# Tuning a minibinder against a universal stress protein

Target, a universal stress protein from Burkholderiales: MKILMGVDGSEYTKRMLDFVAAHEDWLGSGNSWTVLHCVPAIPHRAAAFLGTDQVRAFYEADAEAVFKPIREFFKTHPAKPTFVYRIGPAGTHIAKIAERSKHDLIILGTHGHGAVGGLVMGSVTTRVVSLVRTPVLLVR

Starting binder, 86 residues: SPRYLNVEVRYGNRVQRGRLSPNPEPFEYPVKADPDERVQFQITLPDEDGDNIADLVFVWTPPSKPKAKIRIYIDEKGNLRIELLQ

Structure prediction before any mutation:
Amino acid sequence: MKILMGVDGSEYTKRMLDFVAAHEDWLGSGNSWTVLHCVPAIPHRAAAFLGTDQVRAFYEADAEAVFKPIREFFKTHPAKPTFVYRIGPAGTHIAKIAERSKHDLIILGTHGHGAVGGLVMGSVTTRVVSLVRTPVLLVR
Amino acid sequence: SPRYLNVEVRYGNRVQRGRLSPNPEPFEYPVKADPDERVQFQITLPDEDGDNIADLVFVWTPPSKPKAKIRIYIDEKGNLRIELLQ
């Protein structure tokens, strides 16, 4: 499968990696992985003040801070992911990449549970599910 | 053993138990789709130890049929497959 993993460096990212490690029989080496982080856009006035090179360096540093622990996980996992960052709304970028690159599965983290048997979906997940037909694996 | 996953499938107000297996025994969900354009499926994947739980969510628009069957399984290559049975 072509798998797109949306990450933010929170505790949910760790839970996603733990789930992947526990399900190696179908989430293992037979898959291609893209790890996507969406960085919040800095305000236009701050971007104009800093200039293009400093703005890029800021986004790359933020993305690398998220990617570093994930790179360490994949050293011991039999897969070689592609790491990609985008600037702006996570739901829109996840949907576009999943459709354009024909991903088979999207993996996201979530709060896990609501009321009895209820699934709690965040705004990112709700948007992704509304925009694509690609199955979404929500790791609690 | 990670070869067979016991799952709960939710769609509409229904809950059904099933199994995801890598091969050769896919399971079938008999889906009676109402004429709604979109049906959301939620498949809860319980962890063997209860520590790692996930939900597989997708939206499916059934053809204009009173009944549909959907097959959800993991194939012999370890790929997740979602197939409409007519």

The site centers on the target's last strand, V136 to V139. Binder strand 5 runs alongside it, making backbone hydrogen bonds with target V136, L138 and R140. Around this pairing, the target offers the nonpolar side chains of F19, W26, L119, V129 and P135.

All structures and binding effects described here are predicted by computer, not measured. Each mutant is built from and compared with the current lead, initially the starting binder.

## 1. P2S/L5M/L56Q

Q: Binder P2 has no stable contact, L5 rests on target H23, and L56 lies against target P135 and L137. What does P2S/L5M/L56Q do?

A: It is predicted to diminish binding greatly and is dropped. No reliable pose emerges. Polar glutamine probably suits the nonpolar patch under binder position 56 poorly, though the other mutations may contribute.

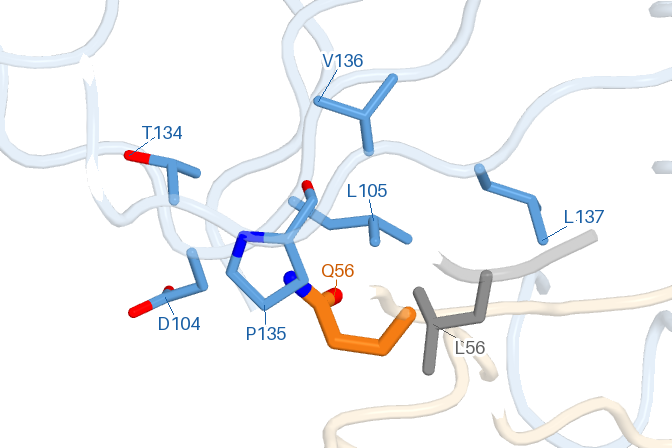
L56Q, laid onto the earlier pose near target P135 and L137, with the old side chain gray, the new one orange and target residues blue. These views use one predicted model apiece and draw its polar contacts as dashes; the description keeps to bonds found in a majority of the models.

## 2. D55Y/N79Y

Q: Binder D55 touches target L119, pairs with the L138 backbone and forms a salt bridge with R140. Binder N79 touches and hydrogen-bonds to target M1. Can two tyrosines stand in?

A: The swap is predicted to diminish binding, so the lead stays. Binder Y55 keeps the target L119 and L138 contacts but loses the salt bridge, while Y79 has no steady partner. These losses seem to outweigh a new hydrogen bond from the binder's N52 backbone to target R140.

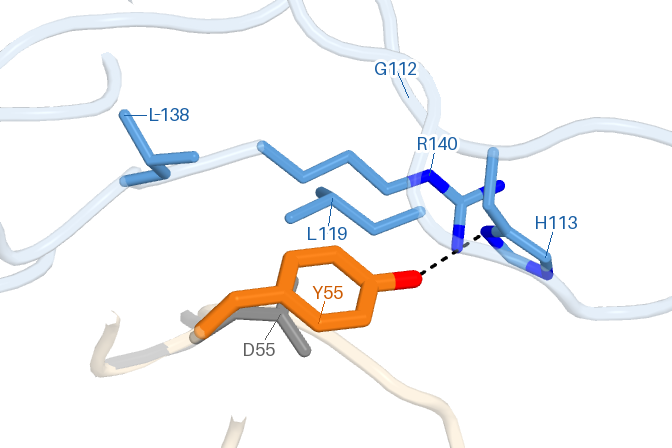
D55Y beside target L119, L138 and R140.

## 3. D55F/L56F/L80G

Q: Binder D55 pairs its charge with target R140, L56 covers target P135 and L137, and L80 touches target M1. How does D55F/L56F/L80G fare?

A: Predicted binding diminishes, and the mutant is set aside. Its placement is too uncertain to read contacts from. Lost charge, extra bulk and the missing leucine are all plausible causes.

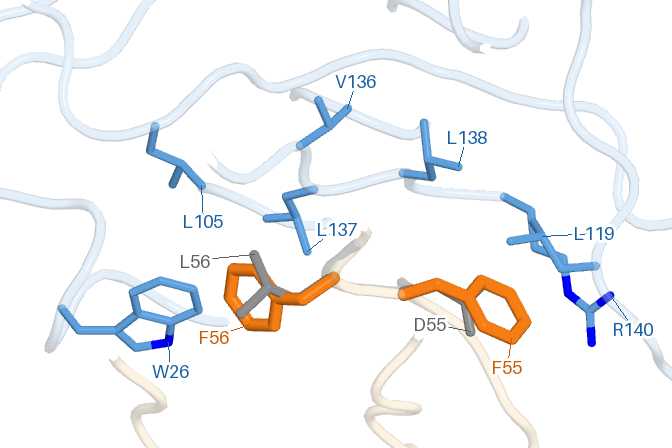
D55F/L56F with target W26, L119, L137 and R140.

## 4. D36G/N52P

Q: In the binder's loops, D36 has no lasting contact and N52 leans on target F19. What follows from D36G/N52P?

A: This pair is predicted to boost binding and becomes the current lead. Binder P52 rests against target R140, while G36 stays out of contact. Binder I74 lets go of target W26, and N79 of target M1. Proline may steady the entry into strand 5, but its effect cannot be separated from the glycine's.

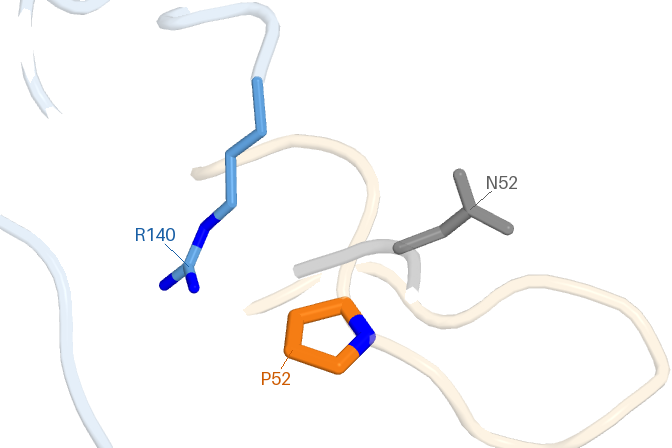
N52P near target R140, with the old binder laid onto the new pose.

## 5. R38Q/Q40A

Q: Binder R38 hydrogen-bonds to the backbone of target V129, and Q40 grazes target M121 and V129. What if R38Q/Q40A shortens both?

A: Binding is predicted to diminish, and neither mutation is kept. Both positions lose contact and the binder shifts, although its N79 regains target M1. The longer side chains may help position this lead.

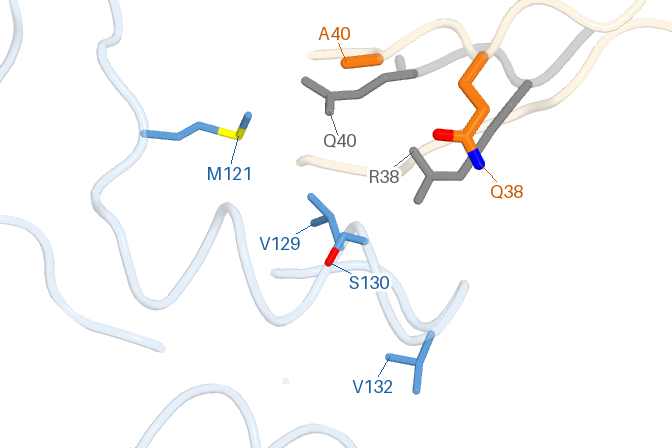
R38Q/Q40A near target M121, V129 and S130.

## 6. K77Y/R81V

Q: Binder K77 brushes target D25, while R81 bonds to that residue's backbone and lies against target W26. What comes of K77Y/R81V?

A: Predicted binding is essentially unchanged, so the lead stands. Binder Y77 only skims target D25 and W26, and V81 makes no steady contact. The arginine's contacts may be worth little, or the tyrosine may offset their loss.

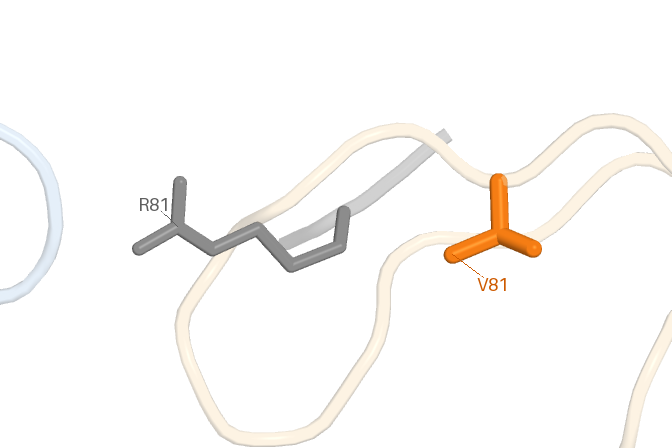
R81V, with the old binder laid onto the new pose and no target residue close enough to draw.

## 7. Q40Y/V59D

Q: Binder Q40 lightly touches target M121 and V129, as V59 does target V129, V132 and R133. What is the effect of Q40Y/V59D?

A: The mutant is predicted to diminish binding and is discarded. Binder Y40 settles on target V129 and D59 forms a salt bridge with target R133, but the pose shifts and binder R38 loses its hydrogen bond. The new contacts may come at the expense of the overall fit.

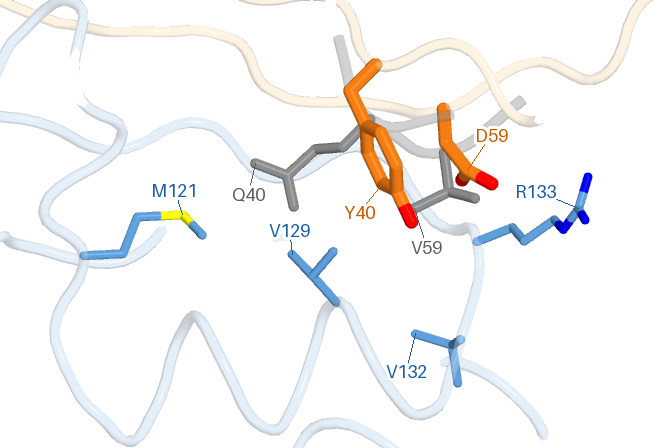
Q40Y/V59D with target M121, V129, V132 and R133.

## 8. L45A/I53D/R81T

Q: Binder L45 grazes target L137, I53 touches target F19 and pairs with the target's R140 backbone, and R81 contacts target D25 and W26. Where does L45A/I53D/R81T take the design?

A: Predicted binding diminishes sharply, with no dependable pose, and the lead is retained. Since binder R81 was replaced at little apparent cost in mutant 6, suspicion falls on placing a charge beside target F19 or on shrinking binder L45.

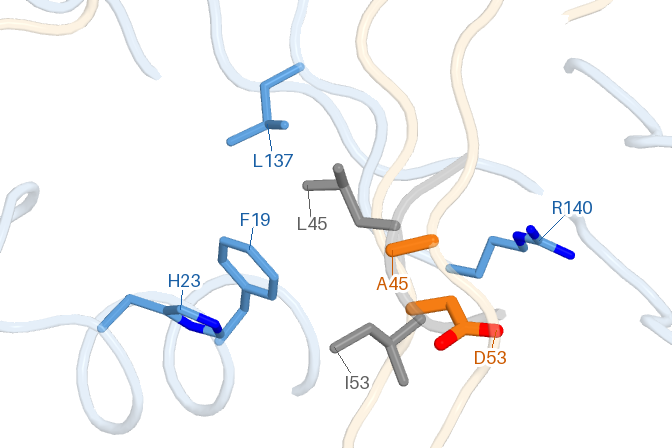
L45A/I53D with target F19, H23, L137 and R140.

## 9. V57I/W60R/P66G

Q: Binder V57 sits against target V129 and L138 and pairs with the V136 backbone. Binder W60 and P66 have no steady contacts. What does V57I/W60R/P66G bring?

A: A boost in binding is predicted, making this the current lead. Binder I57 keeps valine's contacts and also reaches target M121. Binder R60 lies along target R133 and bonds to its backbone, despite their like charges. Binder N79 and L80 regain target M1, while binder R38 loses its hydrogen bond. Fuller nonpolar packing and the new bond may both help, but no mutation is tested alone.

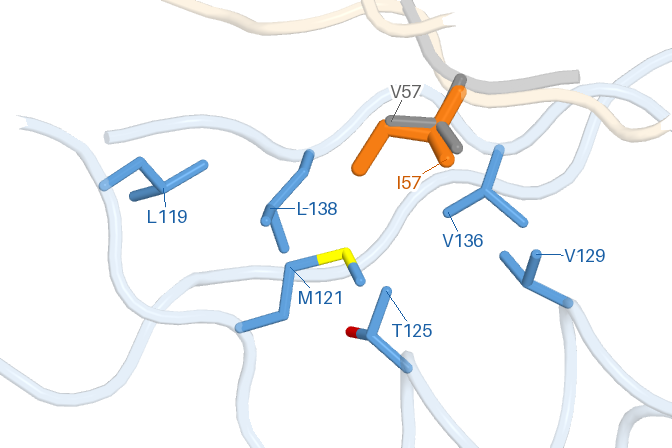
V57I among target M121, V129, V136 and L138.

## 10. R38S/D55F

Q: Binder R38 now just brushes target V129 and S130, while D55 still engages target L119, L138 and R140. How does R38S/D55F compare?

A: It is predicted to diminish binding severely and goes no further. No trustworthy pose is found. Losing the salt bridge to target R140 is a likely cause, consistent with mutants 2 and 3.

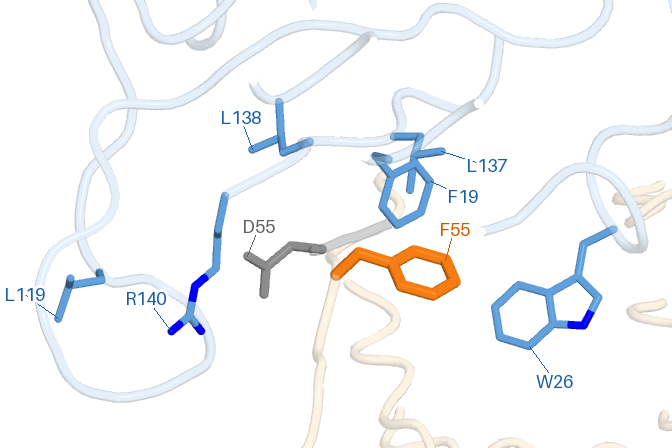
D55F with target L119, L138 and R140.

## 11. R60F/I74T

Q: Binder R60 touches and hydrogen-bonds to target R133, and in this lead I74 meets target W26. What happens with R60F/I74T?

A: Diminished binding is predicted, so the lead holds. Binder F60 scarcely reaches target R133, and T74 loses contact. Binder R38 and T61 gain hydrogen bonds, but contacts with target M1 and P135 thin out. Removing the charge repulsion apparently does not repay the lost bonding and packing.

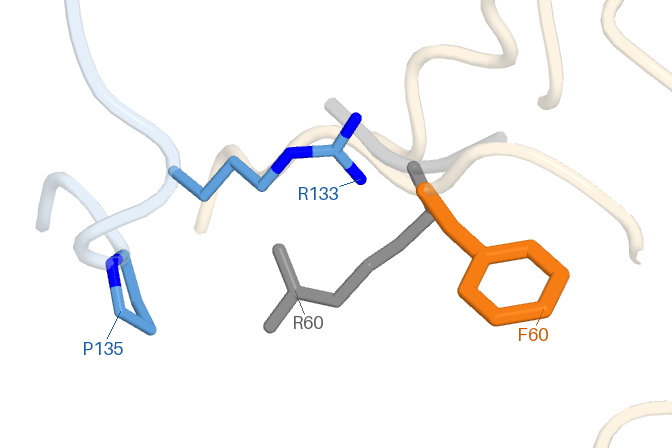
R60F beside target R133 and P135.

## 12. L45V/A54R

Q: Binder L45 skims target L137, and A54 nestles against target F19 and V139. What does L45V/A54R change?

A: Binding is predicted to diminish greatly, and the mutant is rejected. It cannot be placed with confidence. A long, charged arginine probably fits poorly in alanine's nonpolar niche, although shortening binder L45 could also matter, as in mutant 8.

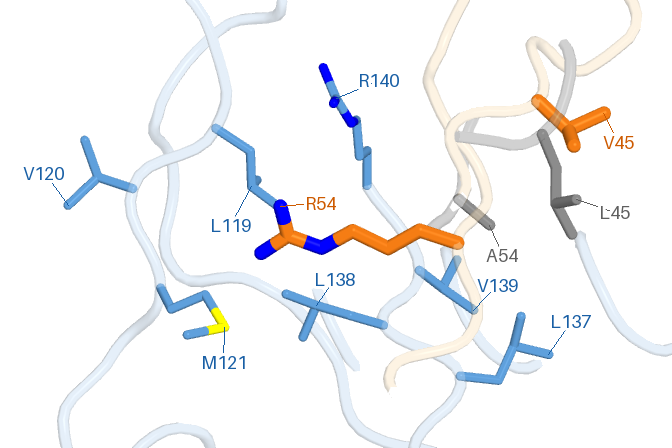
L45V/A54R, laid onto the earlier pose near target L137, V139 and R140.

## 13. P52Q/I53E/A54F

Q: Binder P52 touches target R140, I53 contacts target F19 and the R140 backbone, and A54 meets target F19 and V139. What if P52Q/I53E/A54F rewrites this stretch?

A: The trio is predicted to diminish binding steeply and is not kept. Binder Q52 hardly touches target R140. Binder E53 stays on target F19 and bonds to H23, but loses the backbone pairing. Binder F54 meets target F19 and L137, and binder R60 loses its packing. Added charge and bulk may pry this end of the strand loose.

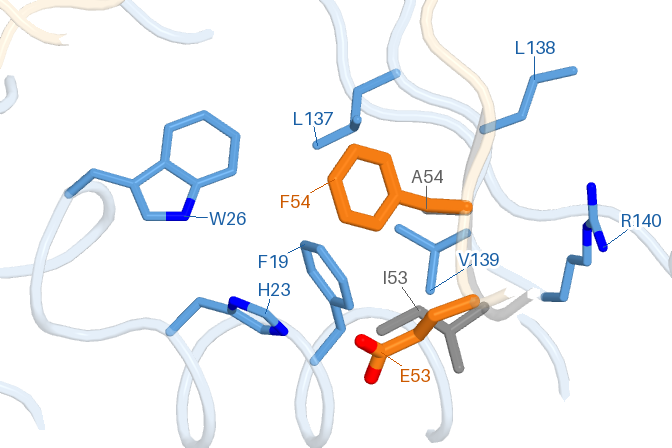
I53E/A54F with target F19, H23, L137 and R140.

## 14. N13D/D51K

Q: Binder loop residues N13 and D51 have no stable target contacts. Does N13D/D51K make a difference?

A: It is predicted to boost binding and takes over as the current lead. Neither new residue makes steady contact, though binder L80 now rests on target P135. The contacts do not clearly explain the gain.

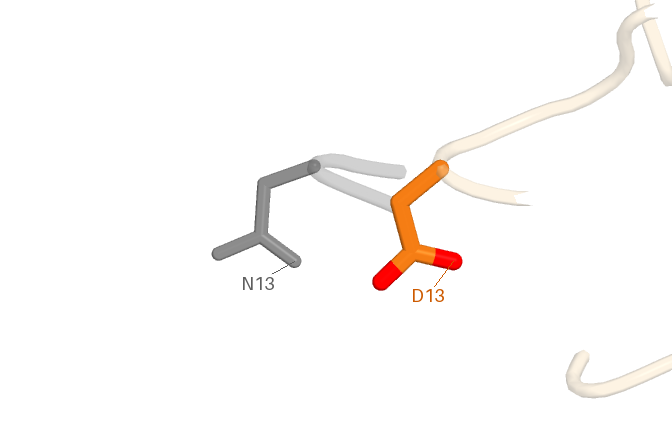
N13D, with the old binder laid onto the new pose and no target residue near enough to show.

## 15. Q42K/I82V

Q: Binder Q42 lies against target L119, and I82 against target P135. How does Q42K/I82V turn out?

A: Predicted binding diminishes, leaving the lead in place. Binder K42 only grazes target L119, and V82 falls out of contact. Binder D55, I74 and L80 also lose packing. Valine may be too short, and lysine's charge may suit the target's leucine poorly.

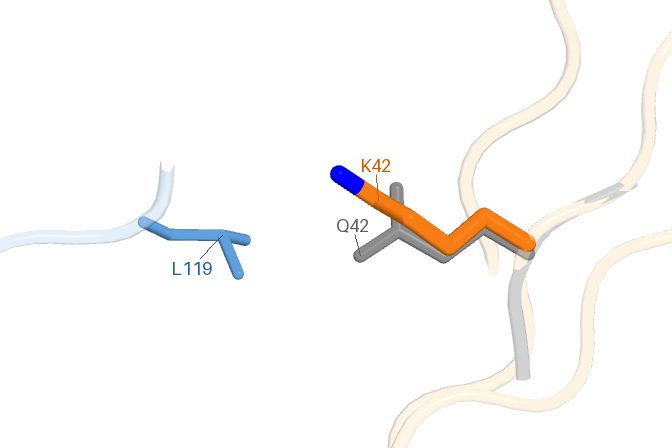
Q42K beside target L119.

## 16. I57F/L80I

Q: Binder I57 touches target M121, V129 and L138 and pairs with the V136 backbone. Binder L80 sits on target P135. What results from I57F/L80I?

A: These mutations are predicted to diminish binding and are left behind. Binder F57 adds target L119 to its contacts, while I80 merely brushes target W26. Binder L45, T61 and R81 gain contacts, but L56 leaves target P135 and R60 releases target R133. The ring may displace the strand, or the leucine at position 80 may be missed.

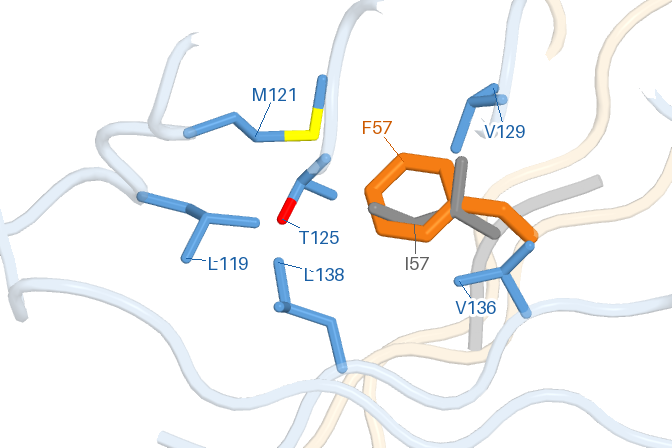
I57F among target L119, M121, V129 and L138.

## 17. R3M/Q40V/P52A

Q: Binder R3 touches target H23 and forms a salt bridge with D25. Binder Q40 skims target M121 and V129, and P52 rests on target R140. What does R3M/Q40V/P52A do?

A: The prediction is diminished binding, so the lead remains. Binder A52 keeps its contact, but M3 and V40 have no steady partners, and binder L56 and R60 lose packing. The missing salt bridge or a more flexible loop at position 52 could be responsible.

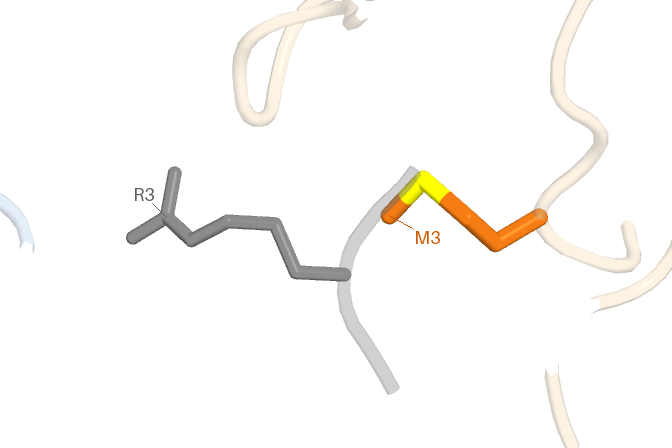
R3M, with the old binder laid onto the new pose and no target residue within drawing range.

## 18. D55L/L80D

Q: Binder D55 contacts target L119 and L138 and pairs its charge with R140, while binder L80 covers target P135. What if D55L/L80D exchanges them?

A: The exchange is predicted to diminish binding drastically and is dropped. No credible pose remains. It plausibly does harm twice, removing a salt bridge and putting a charge against a nonpolar ring.

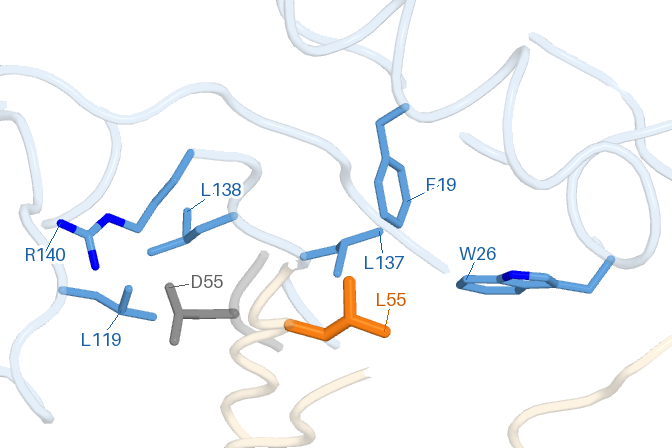
D55L with target L119, L138 and R140.

## The final design

The best design overall is mutant 14, which carries N13D/D36G/D51K/N52P/V57I/W60R/P66G. Together, these mutations are predicted to boost binding greatly over the start, and the interface is modelled with confidence.

Final sequence: SPRYLNVEVRYGDRVQRGRLSPNPEPFEYPVKADPGERVQFQITLPDEDGKPIADLIFVRTPPSKGKAKIRIYIDEKGNLRIELLQ

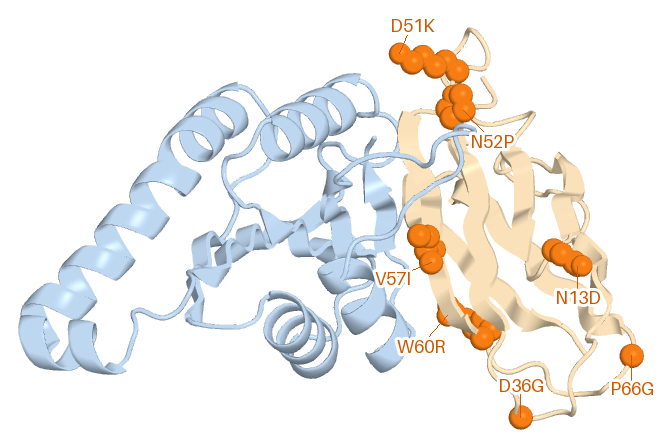
The final complex, with the target pale blue, the binder pale orange and side chains that differ from the start as orange spheres.

## What this target wants from a binder

The predictions favor a strand whose positions 53, 55 and 57 pair with the backbone of target R140, L138 and V136. Because mutations always came in groups, the side-chain preferences are inferences.

Along that stretch, the favored binder has proline at 52, a nonpolar residue at 53 and a small one at 54, the latter two facing target F19. Aspartate at 55 complements target R140, and every mutant replacing it is predicted to bind less well. Leucine at 56 covers target P135 and L137, isoleucine at 57 fits target M121, V129 and L138, and arginine at 60 reaches the backbone of target R133.

Around the strand, the predictions favor keeping nonpolar binder F58, L80 and I82 on target P135, I74 on target W26, Q42 on target L119, and a positive R3 near target D25. They argue against new charges or polar groups on the nonpolar patches, bulky residues at binder positions 54 and 57, and extra contacts that come with a shifted pose.